Biochemist: The target is a DinB-like domain-containing protein from Acidisarcina polymorpha, possibly just one domain of it. Its site is a largely hydrophobic surface of helices and loops, and the binder is an 83-residue minibinder.

Target: MGFVEEHPELLDVPCDVLDTGTVRALLHHIVMAELRYAQRLCGEVESDYEDVPQTVPAMISTHEGMKQRVERLLWRSIPSLSENHVF

Starting binder: SERKIKAKQQADASIVILEAMKDGLIPESAYKEIAKMLAKEQVKLLKGNEKLSKKILNSVPDEMTDETIDEQIEMFKEIRDSL

Backbone model:
């Protein structure tokens, strides 16, 4: 729980990084890249971007769930995971 | 001016993104590349101020830690406040 949860309106600040348009869109892109990477590692079908809403609760929930999933994979197969780069 | 407004907005965006790094919402493997993108986007909006542009581009640290992220946040606050 942190800055983004306390200040969700600040995500609507314009931002041209990666041509995303807002900080919200940029964070959403990062979360979706994580999700799709984890899905590829698990042999799952990659989600479409619209499957995760750009709301703070949805993005945080998605990020925390994938963070836990990736940590579990590291316990099983560390060398191959450390070589992959999502960005 | 329009460019000054956009430069202030980009500095605000950079601050929010760097705070999100400290919250752990951005994977650490992406920190350095995102920090470079923030610097590049800011410099585009400060065309003609070569001294400040050099400072911003040279500010991206070799290692992205909470301490160096805080230094970046303070730099962007100074930029925002100077505009």
């Amino acid at each position: 729980m942190g800055f983004v949860e306390e200040h969700p309106e600040l995500l609507d600040v314009p931002c041209d990084v990666l041509d995303t348009g807002t900080v919200r869109a940029l964070l959403h892109h990062i979360v979706m890249a994580e999700l799709r990477y984890a899905q590829r590692l698990c042999g799952e079908v990659e989600s479409d971007y619209e499957d995760v809403p750009q709301t703070v609760p949805a993005m945080i929930s998605t990020h925390e769930g994938m963070k836990q999933r990736v940590e579990r994979l590291l316990w099983r197969s560390i060398p191959s995971l450390s070589e992959n780069h999502v960005f | 001016s329009e460019r000054k407004i956009k430069a202030k907005q980009q500095a605000d965006a950079s601050i929010v993104i760097l705070e999100a790094m400290k919250d752990g919402l951005i994977p650490e493997s992406a920190y350095k590349e995102i920090a470079k993108m923030l610097a590049k986007e800011q410099v585009k909006l400060l065309k003609g101020n070569e001294k400040l542009s050099k400072k911003i581009l040279n500010s991206v640290p070799d290692e992205m830690t909470d301490e160096t992220i805080d230094e970046q946040i303070e730099m962007f606050k100074e930029i925002r406040d100077s505009l």

How do they fit together?

Structural biologist: The binder's first helix lies against target Phe3, Leu10, Cys15, Val23 and Leu27. The following loop reaches target Val4, Ile30, Ile60 and His63, and the second helix meets target Val17 and Leu18. All structures and binding effects here come from prediction, not from laboratory measurement.

Biochemist: Each trial mutates the parent, the best binder so far. With Glu19Leu and Ala30Met, is predicted binding stronger or weaker?

Structural biologist: Weaker. Leu19 rests on target Phe3 as the glutamate does, and Met30 newly reaches target Ile30. However, binder Val16 loses Phe3 and binder Ile26 loses Ile30. The new contact may simply displace an old one, though neither mutation can be blamed individually.

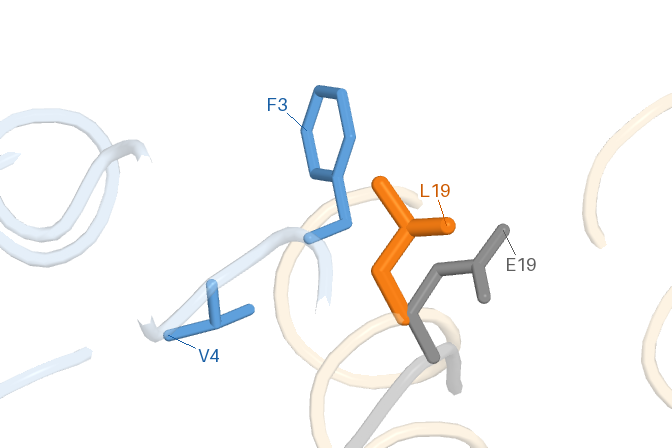
Glu19Leu beside target Phe3 and Val4, with the old side chain gray, the new one orange and target residues blue. Only one of the repeated predictions is pictured each time, with dashes for its possible hydrogen bonds; the text counts only contacts that most of the models share.

Biochemist: If Gln10Phe and Glu19Val are the only changes, does modelled binding stay the same?

Structural biologist: No, it falls sharply, and no reliable pose emerges. Gln10 only grazes target Cys15, Asp16 and Val17. A ring might fit poorly there, or valine might unsettle the first helix; the pair leaves that open.

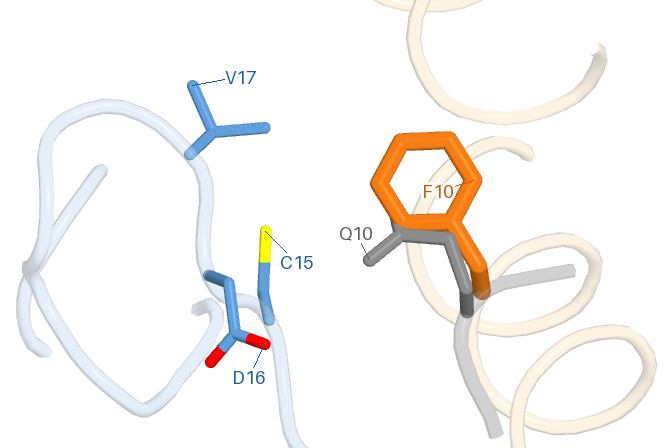
Gln10Phe near target Cys15, Asp16 and Val17.

Biochemist: Any predicted penalty from Leu25Ile?

Structural biologist: None; it's a bonus, and this becomes the parent. The loop residue keeps target Val4 and Ile60 while giving up its packing against His63. Isoleucine branches closer to the backbone, which may suit this hydrophobic patch better.

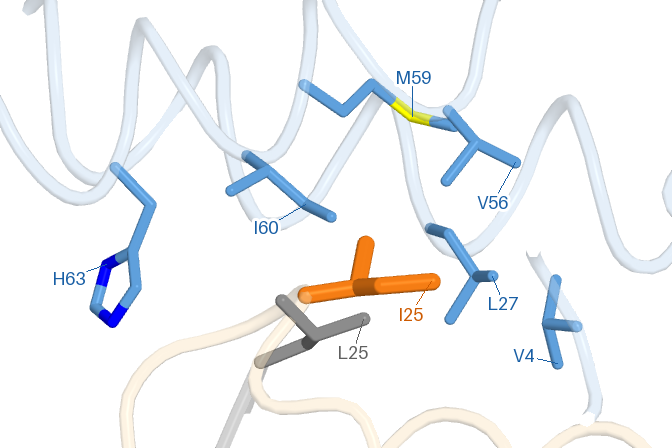
Leu25Ile among target Val4, Leu27, Val56, Met59, Ile60 and His63.

Biochemist: Tell me whether the Asp23His, Ile25Trp variant gains or loses predicted affinity.

Structural biologist: It loses a great deal, and its placement becomes uncertain. In the parent, Asp23 hydrogen-bonds to the backbone of target Phe3 and Val4, while Ile25 sits against Val4 and Ile60. Histidine could break those bonds, and tryptophan could overfill the patch.

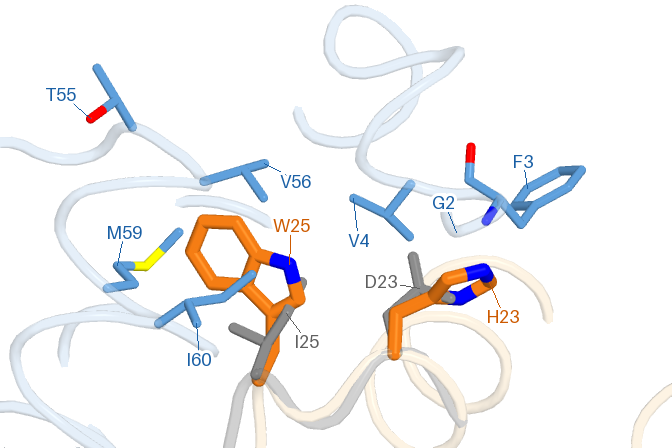
Asp23His and Ile25Trp laid onto the parent's pose, near target Phe3, Val4, Met59 and Ile60.

Biochemist: Would you expect Glu19His to make a stronger or weaker binder?

Structural biologist: Neither; it is predicted to be comparable, so the parent stays. Histidine leans on target Phe3 just as glutamate does, suggesting that this contact doesn't need a negative charge.

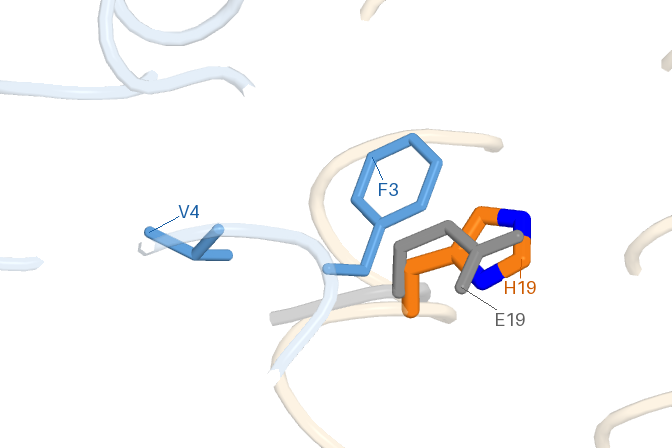
Glu19His beside target Phe3 and Val4.

Biochemist: Does computed binding hold steady with Gly24Tyr and Met37Phe?

Structural biologist: No, it drops steeply, with no trustworthy arrangement of the complex. Gly24 lies in the loop, skimming target His63, and Met37 in the second helix, against target Val17 and Leu18. The loop may need glycine's flexibility, or either ring may be too bulky.

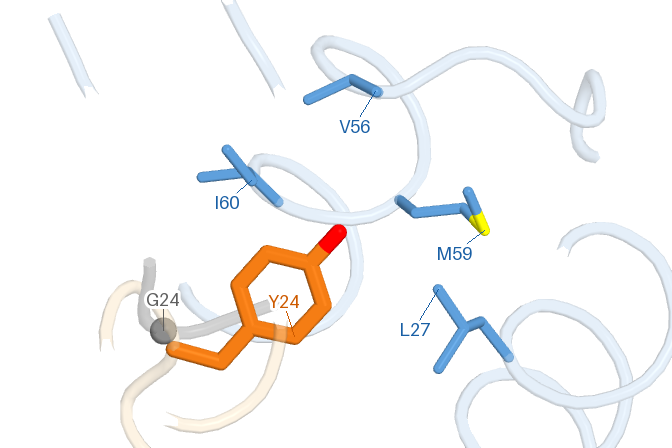
Gly24Tyr laid onto the parent's pose, near target Leu27, Val56, Met59 and Ile60.

Biochemist: Is Met37Leu predicted to cost any binding?

Structural biologist: No, it improves it, and is carried forward. Leucine touches the same target residues, Val17 and Leu18, so the contacts alone don't explain the gain. Perhaps a less flexible hydrophobic side chain settles against them more readily.

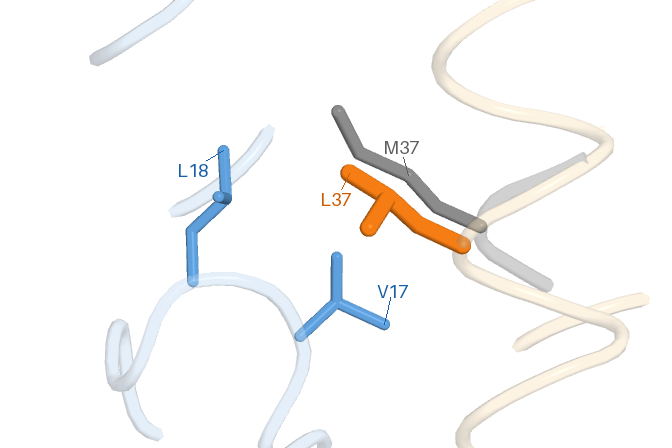
Met37Leu against target Val17 and Leu18.

Biochemist: Do Ala13Phe and Ile17Met together gain or lose modelled affinity?

Structural biologist: They lose heavily, leaving no dependable pose. In the parent's first helix, Ala13 meets target Cys15, and Ile17 meets target Val23 and Leu26. A ring in alanine's place could push the helix away, but methionine's share can't be separated out.

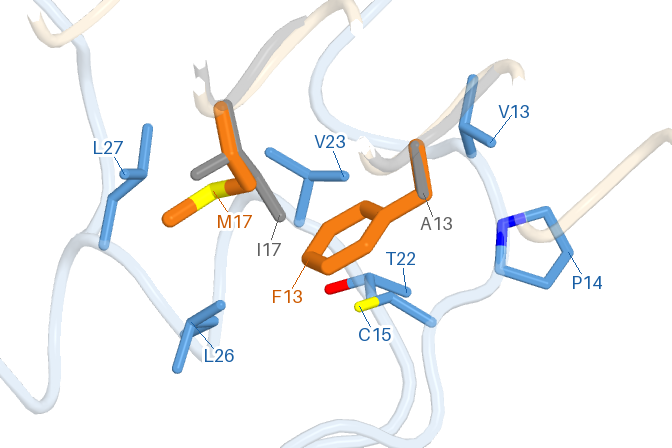
Ala13Phe and Ile17Met laid onto the parent's pose, near target Cys15, Val23, Leu26 and Leu27.

Biochemist: Is the prediction stronger or weaker for Gln9Met with Ile26Asn?

Structural biologist: Weaker, and the binder shifts. Position 9 moves from target Pro14 to Val13. Asn26 gives up isoleucine's packing on target Leu27 and Ile30, and hydrogen-bonds to the backbone of target Ile30 and Glu34. Binder Ala13 and Ala20 also lose their partners. The new contacts apparently don't repay the lost packing, whichever mutation drives the shift.

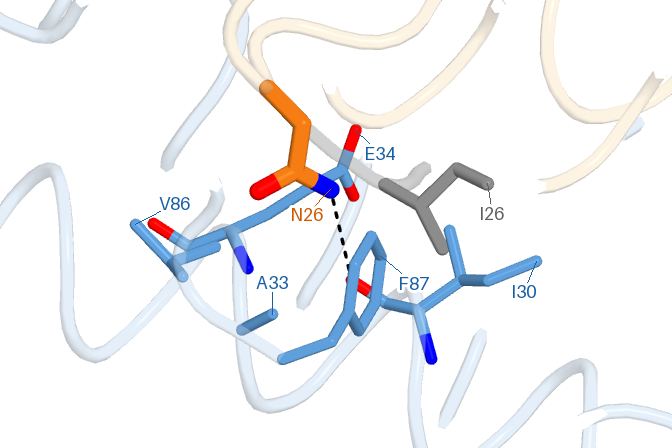
Ile26Asn near target Ile30, Ala33 and Glu34, with the parent laid onto the variant's pose.

Biochemist: If Val16Leu is the only difference, does predicted binding remain the same?

Structural biologist: No, it decreases greatly. Leucine keeps valine's partners, target Leu10 and Val23, and adds Phe3 and Val13, but binder Asp23 stops packing against Phe3. I infer that the longer side chain crowds the site, so touching more needn't mean fitting better.

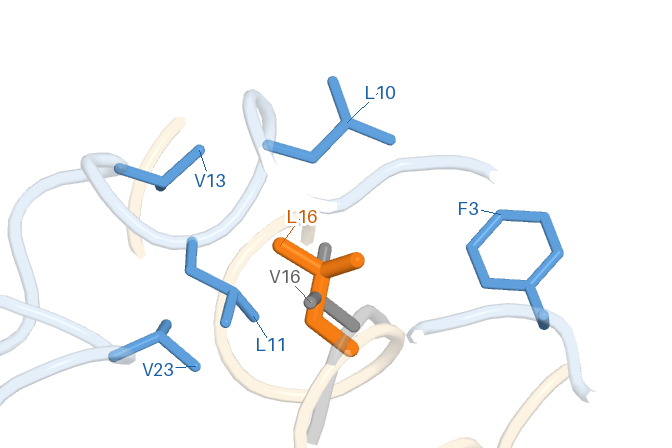
Val16Leu among target Phe3, Leu10, Leu11, Val13 and Val23.

Biochemist: Any computed penalty from Gln10Ile?

Structural biologist: None, and no bonus either, so it isn't kept. Glutamine brushes the target loop from Cys15 to Val17, whereas isoleucine finds no lasting partner. Contacts elsewhere come and go, and the position seems peripheral in this parent.

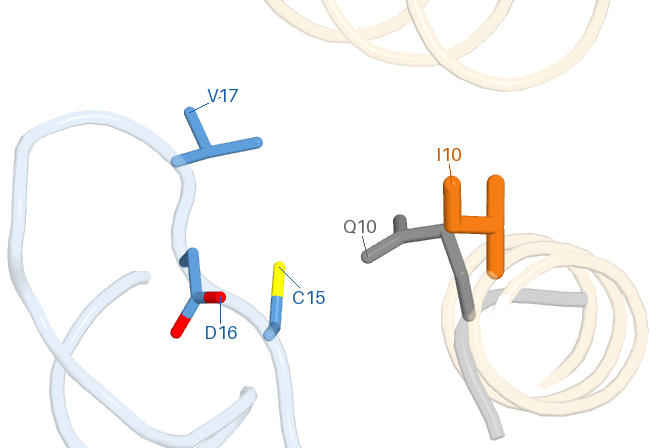
Gln10Ile near target Cys15, Asp16 and Val17.

Biochemist: Does Ile25Ala gain or lose affinity in the prediction?

Structural biologist: It loses a lot. Alanine no longer reaches target Val4 or Ile60 and only grazes His63. That patch seems to need the hydrophobic bulk that both leucine and isoleucine supply.

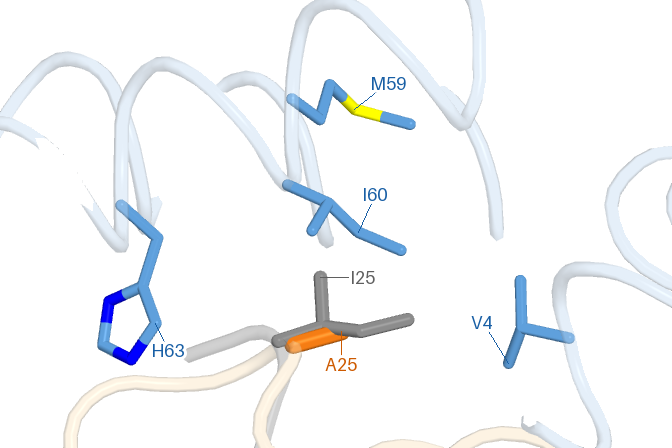
Ile25Ala near target Val4, Met59, Ile60 and His63.

Biochemist: Would you call Leu37Ser a stronger or weaker binder, as modelled?

Structural biologist: Much weaker. Small, polar serine loses target Leu18 and scarcely meets Val17. Binder Ile34 and Glu41 also let go of target Ile30 and Val17, respectively, so Leu37 probably anchors the second helix.

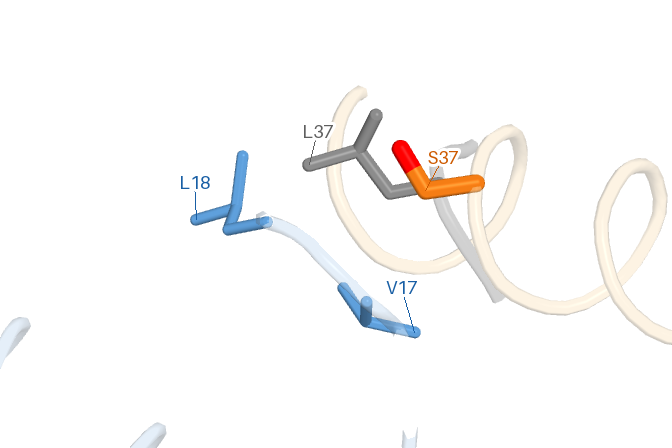
Leu37Ser beside target Val17 and Leu18.

Biochemist: With Leu38Phe alone, is binding expected to stay the same?

Structural biologist: Yes, about the same, and the parent stands. Leucine hardly reaches target Val17, while the ring contacts Cys15, Val17 and Leu26. But binder Ile17 loses target Val23 and Leu26, and binder Ile26 loses Ile30, so gains and losses plausibly cancel.

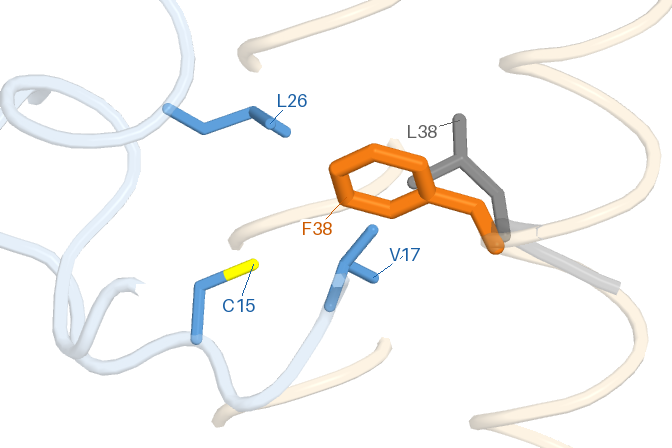
Leu38Phe against target Cys15, Val17 and Leu26.

Biochemist: Does Asp23Leu carry a predicted penalty?

Structural biologist: Yes, a large one, and the binder can't be placed with confidence. Aspartate lies against target Gly2 and Phe3 and hydrogen-bonds to the backbone of Phe3 and Val4. A carboxylate suits the exposed amides at the start of a helix. Leucine is similar in size but cannot accept those bonds, which likely explains the loss.

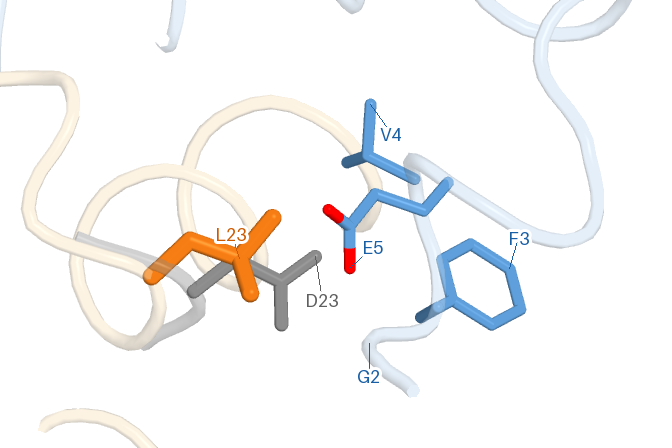
Asp23Leu near target Gly2, Phe3, Val4 and Glu5.

Biochemist: Tell me whether Glu19His with Ile34Thr gains or loses computed affinity.

Structural biologist: It gains, and both mutations join the parent. His19 still meets target Phe3, and Thr34 still meets target Ile30. Elsewhere, binder Gln10 hydrogen-bonds to the backbone of target Asp16, the backbone of binder Ile25 bonds to His63, and binder Ile17 reaches Leu27, although Asp23 packs less against Phe3. The smaller threonine may let the binder settle. Glu19His alone is neutral in an earlier parent, but Ile34Thr is never tried alone, so the credit stays with the pair.

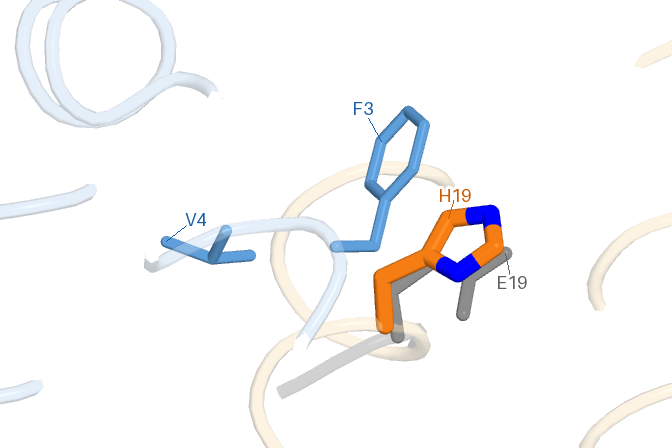
Glu19His beside target Phe3 and Val4.

Biochemist: Is Ala20Met predicted to be stronger or weaker?

Structural biologist: Far weaker. Alanine touches target Leu27, and methionine extends to Val4, Leu11 and Val23 as well. Meanwhile binder Asp23 loses its hydrogen bonds to the backbone of target Val4 and Glu5, and binder Ile17 loses Leu27. The extra bulk seems to wedge the helix out of position.

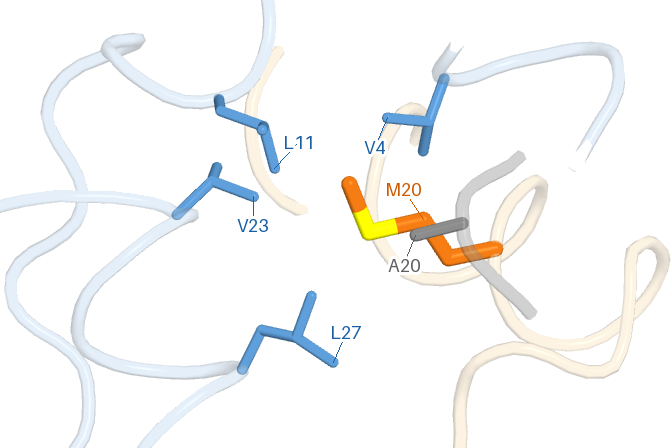
Ala20Met among target Val4, Leu11, Val23 and Leu27.

Biochemist: Does modelled binding stay the same with Ile26Tyr?

Structural biologist: No, it decreases. Tyrosine keeps target Leu27 and Ile30 but loses Val31. Binder Ile17 and Ala20 also come off Leu27, and binder Ala30 off target Glu34. The long, flat side chain probably fits less snugly than isoleucine.

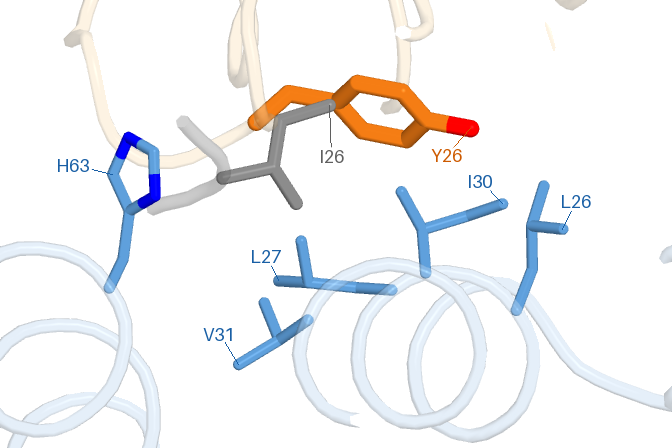
Ile26Tyr among target Leu26, Leu27, Ile30, Val31 and His63.

Biochemist: Which design comes out best overall?

Structural biologist: The one carrying Glu19His, Leu25Ile, Ile34Thr and Met37Leu. It is predicted to bind far better than the start, with a confidently modelled interface.

Final binder: SERKIKAKQQADASIVILHAMKDGIIPESAYKETAKLLAKEQVKLLKGNEKLSKKILNSVPDEMTDETIDEQIEMFKEIRDSL

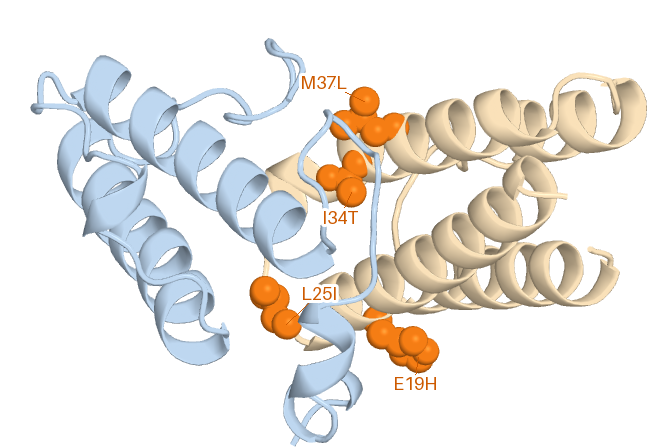
The final complex, with the target pale blue, the binder pale orange and the side chains that differ from the start as orange spheres.

Biochemist: So what does this target want from a binder?

Structural biologist: The predictions favor closely fitted aliphatic side chains around a polar anchor. That anchor is binder Asp23, bonded to the backbone of target Phe3, Val4 and Glu5. In the loop, they favor Ile25 against target Val4, Val56, Met59 and Ile60, and Ile26 against target Leu27, Ile30 and Val31. The second helix does best with Leu37 on target Val17 and Leu18, and His19 with Thr34 helps as a pair.

On the first helix, the predictions favor keeping Val16 and Ala20 small, with Ile17 alongside on target Val23, Leu26 and Leu27. Binder positions 10 and 38 tolerate isoleucine and phenylalanine, respectively, without benefit. Avoid shrinking the side chains at 25 and 37, making 23 hydrophobic, or enlarging 16, 20 and 26. Added contacts bring no predicted gain here when they come at the expense of existing ones.